Shaping a minibinder to a Pseudomonas C39 family peptidase

The site on this C39 family peptidase from Pseudomonas posed a problem of mixed chemistry. Nonpolar side chains from helices and strands lay beside acids, bases and exposed loop backbone, so a binder had to bury a greasy surface without leaving the neighboring polar groups unpaired. All structures and binding effects described here were predicted by computation, and none was measured.

Target sequence: MERAMPKVKPSTGGIYAQDVADLMRSEGVPASAFGNRNVADLTRYTSSGTPVVVRIADRIGGSDFSHFVVVDGVTTRNGVAVVAIRDPHGAQYFSPVATFEKNFTGEVVVPRSALK

Starting binder, 93 residues: MRRNRRFFFRNKRAGKIFRYFLSTLRRLRREPDSEKQEELAKELARAVKLLREVPGASSLIALFYLLLHEIARRKGNRRLSRLFRRYFRRLFR

Backbone model:
């Protein structure tokens, strides 16, 4: 719980990954929040088809805000390692891992079904 | 009973939509009939669409997607899973 505090502000409402996990559990969906995760962790969590929710920094105009996106998986496209993303601010897209790593805060919400 | 204190919103409309979503989600969780599940899925999608119109609610959309994905998986209703993927594809544009 005392993992590295995000330097990037939560989006409006001050929601952290633990709050998301708590809500999911209260709605009957076991889930855990983790900090200090990397892309290898995301690969492992999503390998069986279960998506996860991760926090990424908002890089618009030097913004220090952040928001949650869905990660469907980590794969390779045209020889480049990419992260499959569903972003409420944008669309579904593939981000090169190197680009994603610059924005990924390490904060992730993982359903228990992904931890088998 | 109110374990969602961190989801209180300064925007009262967002709070109402959020509670409507959760109420409808709980109805879906209890609903055994697949056709009624699909009707409730439309209600849930409508709630998410309304929430998109609320400033600062973007993080809730990702959360709701994950919740709905996992609940559909637990229900074993493949049509429900496809409906949610379709609805959220349109929401993430």
């Amino acid at each position: 719980m005392e993992r590295a505090m995000p330097k990037v502000k939560p989006s409006t409402g001050g929601i952290y990954a633990q709050d998301v996990a708590d809500l999911m559990r209260s709605e009957g969906v076991p889930a855990s929040a983790f900090g200090n995760r990397n892309v290898a962790d995301l690969t492992r969590y999503t390998s069986s088809g279960t998506p996860v929710v991760v926090r990424i920094a908002d890089r618009i105009g030097g913004s220090d805000f952040s928001h949650f996106v869905v990660v469907d998986g980590v794969t390779t496209r045209n020889g480049v390692a990419v992260v499959a993303i569903r972003d409420p601010h944008g669309a579904q897209y593939f981000s090169p891992v190197a680009t994603f790593e610059k924005n990924f805060t390490g904060e992730v919400v993982v359903p228990r079904s992904a931890l088998k | 009973m109110r374990r969602n204190r961190r989801f209180f919103f300064r925007n009262k409309r967002a709070g109402k939509i959020f509670r409507y979503f959760l109420s409808t989600l709980r109805r879906l969780r209890r609903e055994p009939d697949s056709e009624k599940q699909e009707e409730l899925a439309k209600e849930l999608a409508r709630a998410v669409k309304l929430l998109r119109e609320v400033p600062g609610a973007s993080s809730l959309i990702a959360l709701f997607y994950l919740l709905l994905h996992e609940i559909a998986r637990r229900k074993g209703n493949r049509r429900l899973s496809r409906l949610f993927r379709r609805y959220f594809r349109r929401l993430f544009r």

The binder laid its third helix across the nonpolar surface, while arginines on its first helix paired with the target's Glu27. Each candidate carried several binder substitutions and was compared with the parent, the best design so far, which at first was the starting sequence.

The first candidate, with methionine in place of Leu60 and alanine in place of Leu66, was a poorer predicted binder. Leu66 had nestled among the target's Met24, Pro51, Val52, Val53 and Pro111, whereas alanine only grazed Met24 and Val53. Position 60 made little contact in either form, so the emptied pocket was the likelier cause.

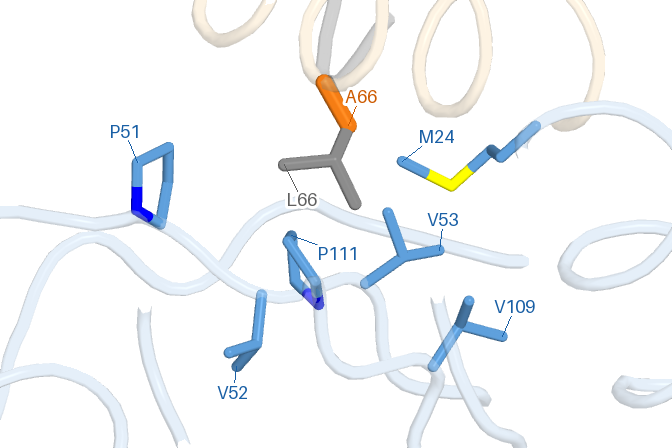
Alanine (orange, new) in place of Leu66 (gray, old), with target residues in blue, including Met24, Pro51, Val53 and Pro111. Throughout, dashed lines are the polar contacts of just the one model drawn; the discussion ignores those that don't recur across predictions.

Aspartate in place of Asn4, with glutamine in place of Leu67, was predicted to destabilize the complex severely. No reliable binding arrangement emerged. Asn4 had been peripheral, but Leu67 had covered the target's Met24 and Val29, where a polar amide would probably give up water for little return.

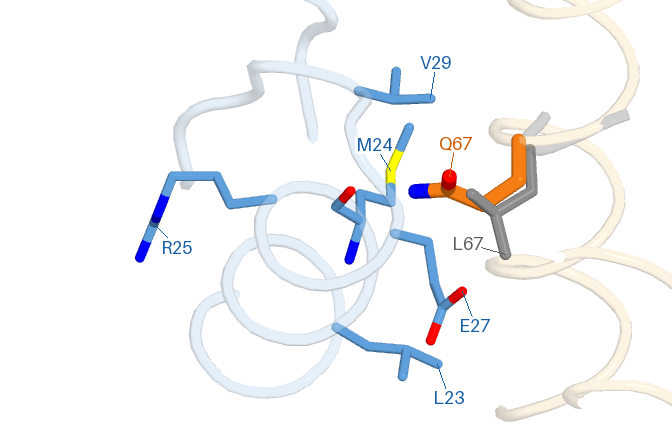
Glutamine in place of Leu67, overlaid on the parent's pose, near the target's Met24, Glu27 and Val29.

Phenylalanine in place of both Leu63 and Leu66 gave a far poorer predicted binder. The model could not place it with confidence. Leu63 had rested on the target's Val20 and Leu23, one helical turn from Leu66, and two rigid rings may have been too bulky for these adjoining spaces.

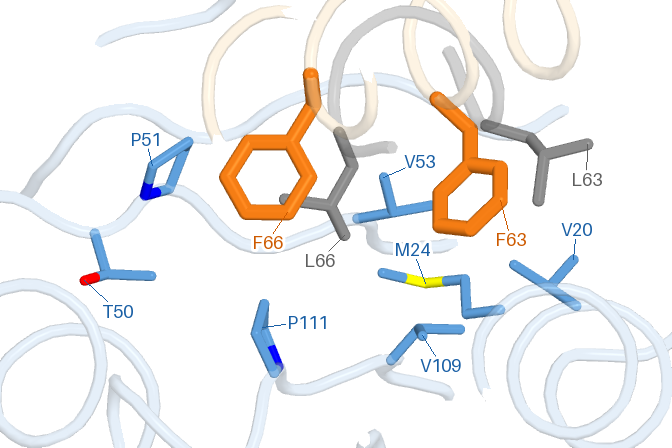
Phenylalanines in place of Leu63 and Leu66, overlaid on the parent's pose, near the target's Val20, Met24 and Val53.

Arginine in place of Ser58, proline in place of Leu66 and valine in place of Ile71 were together predicted to be highly damaging. Arginine lost the serine's hydrogen bond to the target's His89, proline lost touch with its Met24 and Pro111, and valine scarcely reached its Val29. Proline also lacks the backbone NH needed within a helix and may have distorted this one.

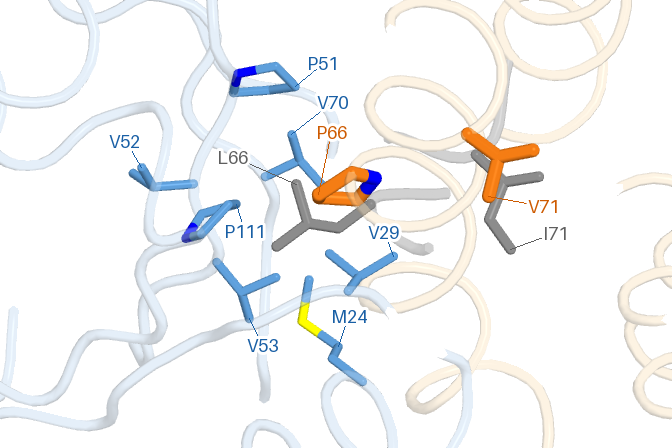
Proline in place of Leu66 and valine in place of Ile71, with the target's Met24, Val29, Pro51 and Val53.

The next candidate carried tyrosine in place of Arg6, valine in place of Ala62 and phenylalanine in place of Glu70, and was predicted to destabilize the complex. Valine extended the alanine's contacts with the target's Phe68 and Val69 to Val53, Val70 and Pro88. However, the Arg6 salt bridge to the target's Asp19 disappeared, as did the Glu70 hydrogen bond to its Ser113. Broader packing apparently did not repay the lost polar pairs.

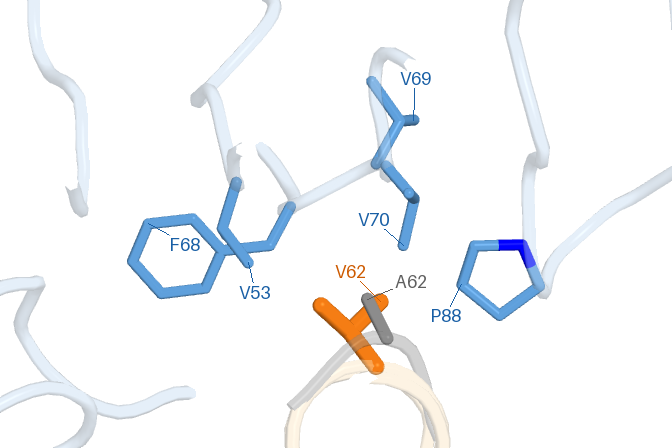
Valine in place of Ala62, beside the target's Val53, Phe68, Val69, Val70 and Pro88.

With proline in place of Gly56 and lysine in place of Leu66, the binder was predicted to be much poorer. It had no dependable docked structure. Gly56 had made no lasting target contact, though proline could have strained its loop. Lysine would have brought a charge into a nonpolar pocket, which is usually costly.

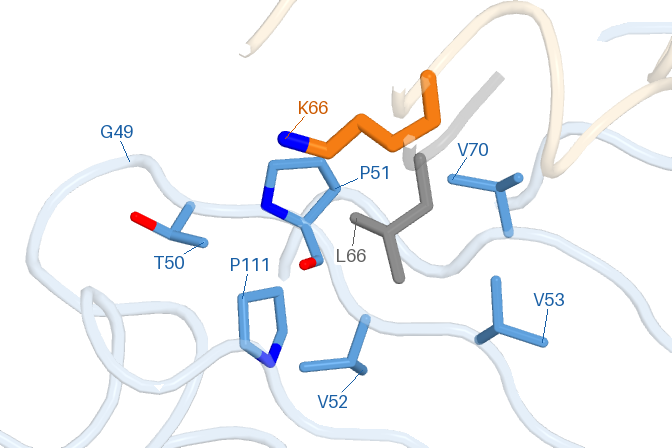
Lysine in place of Leu66, overlaid on the parent's pose, near the target's Pro51, Val53 and Pro111.

Phenylalanine in place of Leu63 and tyrosine in place of Glu70 were predicted to destabilize the complex greatly. Each ring kept the old packing and extended it, to the target's Met24 and Thr50 respectively. Yet the hydrogen bond to its Ser113 was lost, along with the distant salt bridge from binder Arg6, suggesting that the added bulk had shifted the binder.

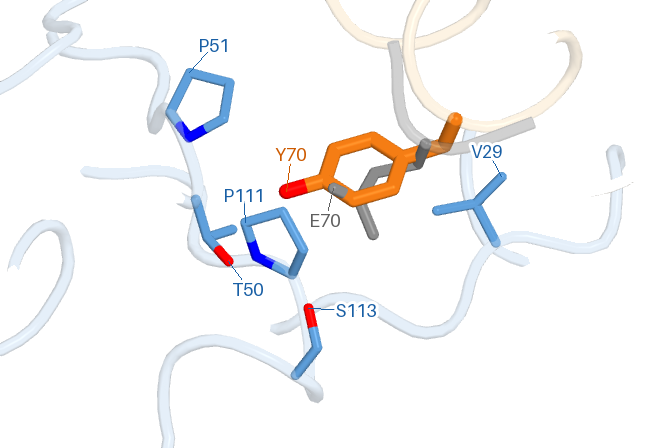
Tyrosine in place of Glu70, with the target's Val29, Thr50, Pro111 and Ser113.

Isoleucine in place of Leu67, combined with arginine in place of Glu70, was predicted to do severe damage. No convincing complex was obtained. Isoleucine branches closer to the backbone than leucine and may have fitted the target's Met24 and Val29 badly, while arginine reversed the charge beside its Ser113.

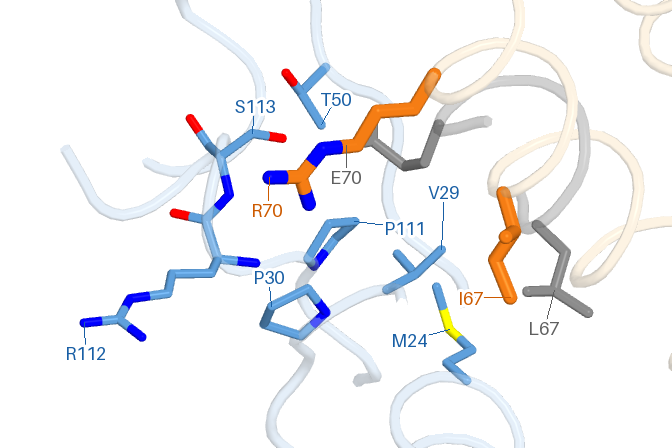
Isoleucine in place of Leu67 and arginine in place of Glu70, overlaid on the parent's pose, near the target's Met24, Val29 and Ser113.

A candidate with phenylalanine in place of Leu63 and methionine in place of Leu66 was a much poorer predicted binder. The ring left the target's Leu23 for Ile15, Val53 and Phe68, and methionine exchanged the target's Pro51 for Val109. Both still packed extensively, so the contacts did not readily explain so large a penalty.

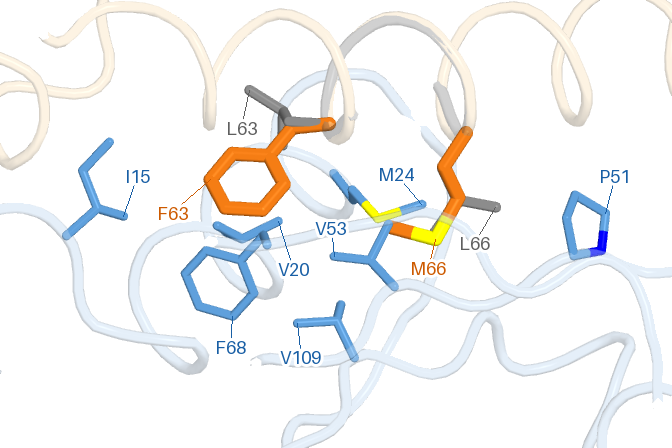
Phenylalanine in place of Leu63 and methionine in place of Leu66, among the target's Val20, Met24, Val53 and Phe68.

Lysine in place of Arg52 and aspartate in place of Ser59 were predicted to stabilize the complex. Aspartate kept the serine's hydrogen bond to the backbone of the target's Phe68, added one to its Thr12 and lay against its His67. A short carboxylate plausibly suited this polar rim, while the lysine only brushed the target. Their effects were not separated, and both passed into the new parent.

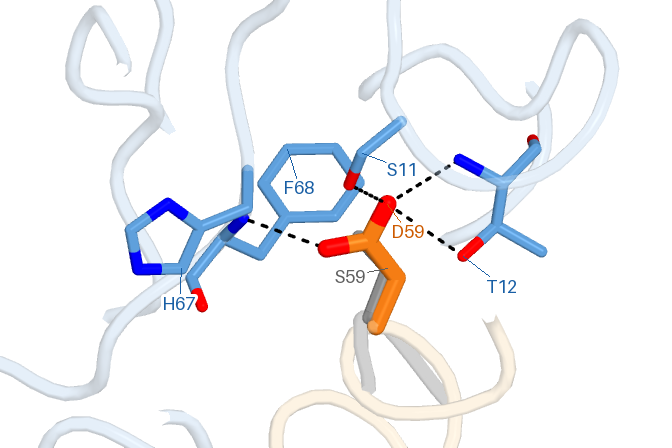
Aspartate in place of Ser59, beside the target's Ser11, Thr12, His67 and Phe68.

Leucine in place of Gly56, isoleucine in place of Leu67 and methionine in place of Glu70 were predicted to be very damaging. The binder's placement became uncertain. The candidate filled out a loop glycine near the target's Thr12, reshaped the side chain over its Met24 and removed the carboxylate beside its Ser113, any of which could have contributed.

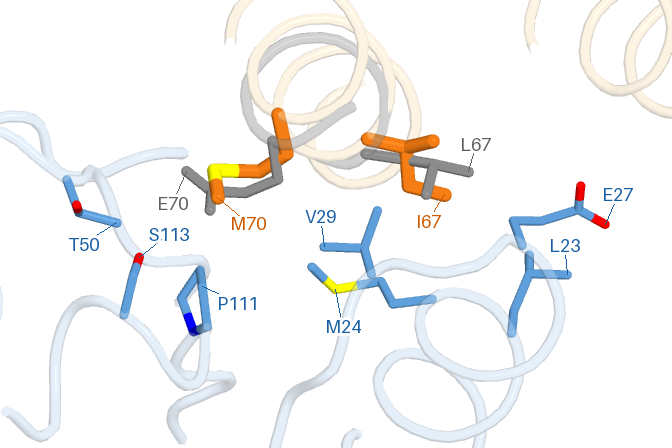
Isoleucine in place of Leu67 and methionine in place of Glu70, overlaid on the parent's pose, near the target's Met24, Val29 and Ser113.

Glutamate in place of Arg10 and glycine in place of Ser58 were predicted to be tolerated, with little net change. Position 10 had no persistent target contact with either charge. Glycine gave up the hydrogen bond to the target's His89, which therefore seemed dispensable. The parent was retained.

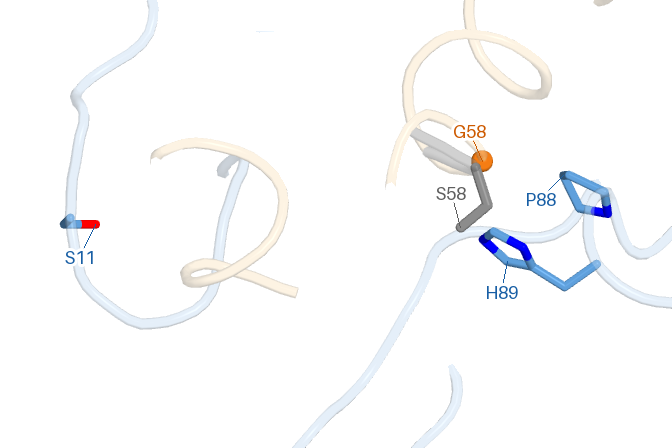
Glycine in place of Ser58, near the target's Ser11, Pro88 and His89.

Methionine in place of Ala62, with tyrosine in place of Phe92, made a far poorer predicted binder. Phe92 had spread over the target's Arg86, Asp87, Pro88 and Ala91 and formed a backbone hydrogen bond with its Gln92, but tyrosine held only Pro88. Methionine gained contacts and may have wedged the helix outward, or the added hydroxyl may have dislodged the ring.

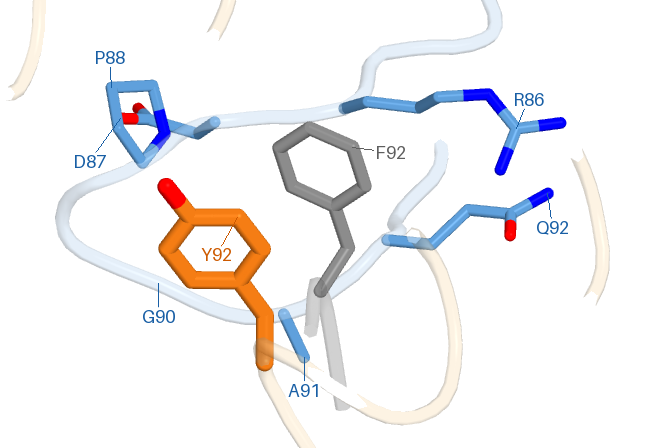
Tyrosine in place of Phe92, with the target's Arg86, Asp87, Pro88, Ala91 and Gln92.

Serine in place of Asp59, arginine in place of His69 and isoleucine in place of Ala72 left predicted binding essentially unchanged. Serine lost the aspartate's hydrogen bonds, arginine gained one to the backbone of the target's Gly49, and position 72 stayed clear of the target. Loss and gain may have canceled, or the aspartate may have mattered little. The parent stood.

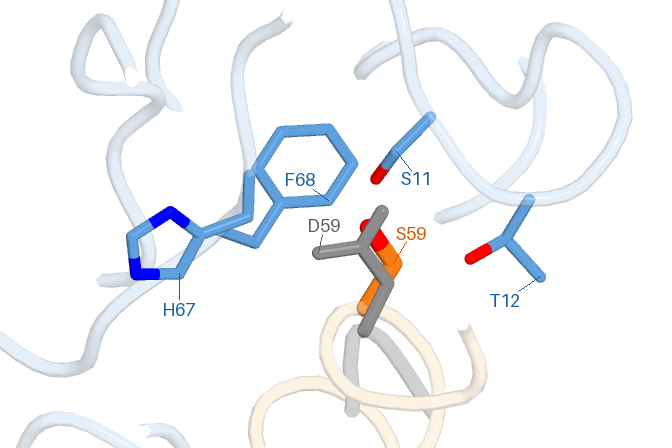
Serine in place of Asp59, beside the target's Thr12, His67 and Phe68.

Glycine in place of Asp59 and alanine in place of Glu70 were predicted to destabilize the complex sharply. Glycine lost the hydrogen bonds to the target's Thr12 and Phe68, and alanine kept its Val29 but not Pro111 or Ser113. The binder's first helix also lost packing against the target's Glu27, as though removing polar anchors at both ends of the third helix had loosened the whole fit.

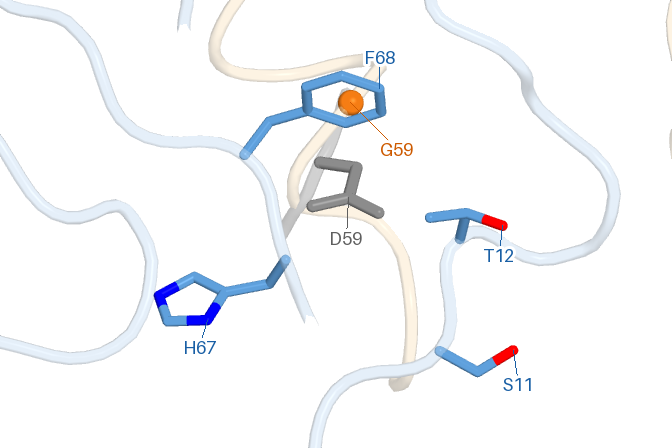
Glycine in place of Asp59, near the target's Thr12, His67 and Phe68.

Leucine in place of Ala57 and tyrosine in place of Arg93 were predicted to be damaging. Leucine lost the alanine's faint contact with the target's Thr12. Tyrosine settled against the target's Ala91, but the neighboring binder Phe92 lost its backbone hydrogen bond, possibly a poor exchange.

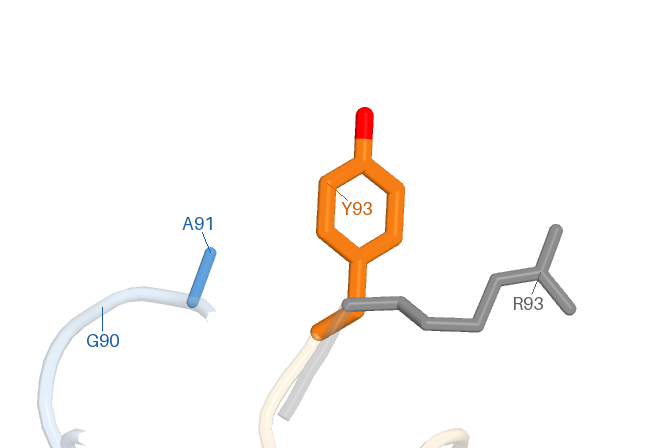
Tyrosine in place of Arg93, beside the target's Gly90 and Ala91.

Asparagine in place of Asp59, with phenylalanine in place of Ala62, produced a much poorer predicted binder. Asparagine hydrogen-bonded to the target's His89 instead of Thr12 and Phe68, and the ring left the target's Val69 while reaching Val20 and Val53. Binder Arg29 lost its salt bridge to the target's Glu27, consistent with a large side chain at position 62 displacing the binder.

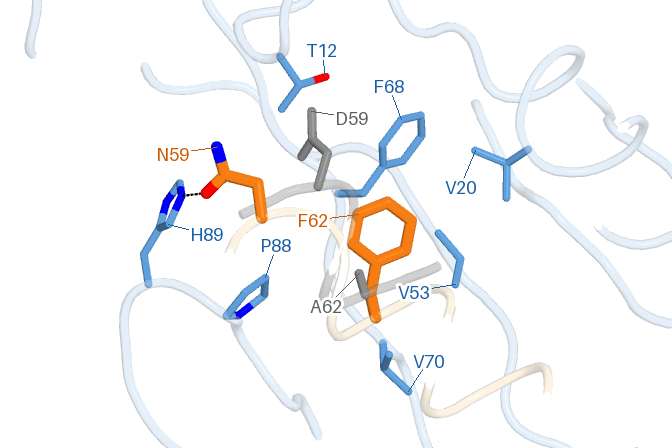
Asparagine in place of Asp59 and phenylalanine in place of Ala62, with the target's Thr12, Val53, Phe68 and His89.

Lysine in place of Arg29, valine in place of Ile61 and phenylalanine in place of Tyr65 were predicted to be advantageous. Lysine preserved the salt bridge and backbone hydrogen bond to the target's Glu27, and valine still met its Pro88. Phenylalanine gave up a hydrogen bond to the target's Arg86 but added Pro51 to its packing on Val70 and Arg86. Binder Ala62 now reached the target's Val53, and binder Lys52 hydrogen-bonded to the backbone of its Gly90. Slightly smaller side chains may have allowed closer seating, though none was tested alone. All three were kept.

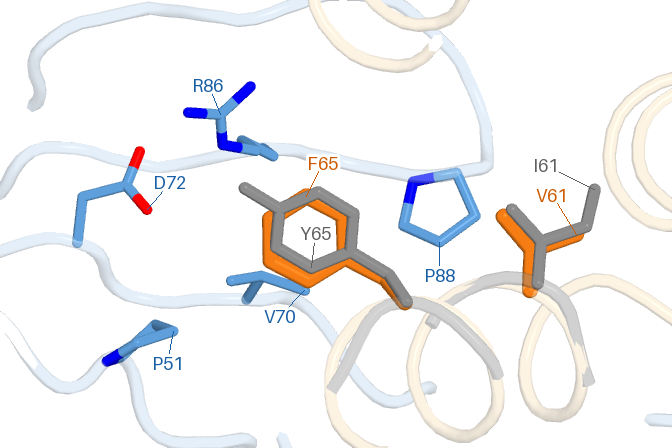
Phenylalanine in place of Tyr65 and valine in place of Ile61, with the target's Pro51, Val70, Arg86 and Pro88.

That candidate was the best design overall and a better predicted binder than the start, from which it differed by Lys29, Lys52, Asp59, Val61 and Phe65.

Final sequence: MRRNRRFFFRNKRAGKIFRYFLSTLRRLKREPDSEKQEELAKELARAVKLLKEVPGASDLVALFFLLLHEIARRKGNRRLSRLFRRYFRRLFR

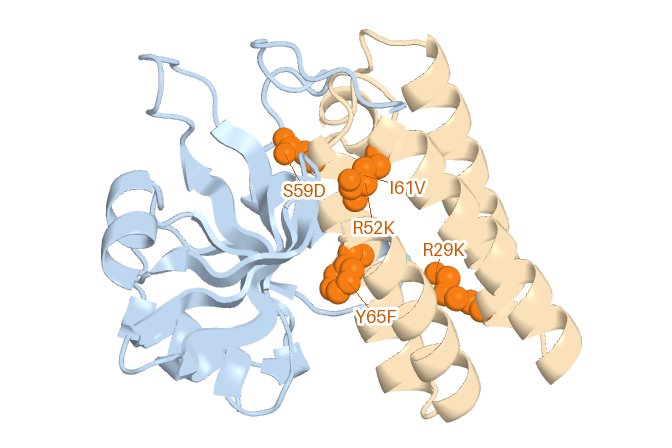
The whole final complex, with the target pale blue, the binder pale orange and the side chains that differ from the start as orange spheres.

Because substitutions always came in groups, the preferences at single positions remained inferences. The predictions favored a closely fitted nonpolar core on the binder's third helix: leucines at 63, 66 and 67 over the target's Val20, Leu23, Met24, Val29 and Val53, a small alanine at 62 against its strands, and Val61 and Phe65 alongside. Near the binder's end, they favored Phe92 across the target's stretch from Arg86 to Gln92.

Around that core, the predictions favored a small polar residue at binder position 59, aspartate or perhaps serine, beside the target's Phe68, glutamate at 70 for its Ser113, and positive side chains at 26 and 29 for its Glu27. Binder positions 10, 58, 69 and 72 appeared more permissive. The changes to avoid were enlarging Ala62, putting rings at 63 or 66, replacing Leu66 or Leu67 with something smaller, polar or differently shaped, and removing Glu70. Added nonpolar contact was not enough in these models, which favored side chains that filled the site while leaving its polar rim paired.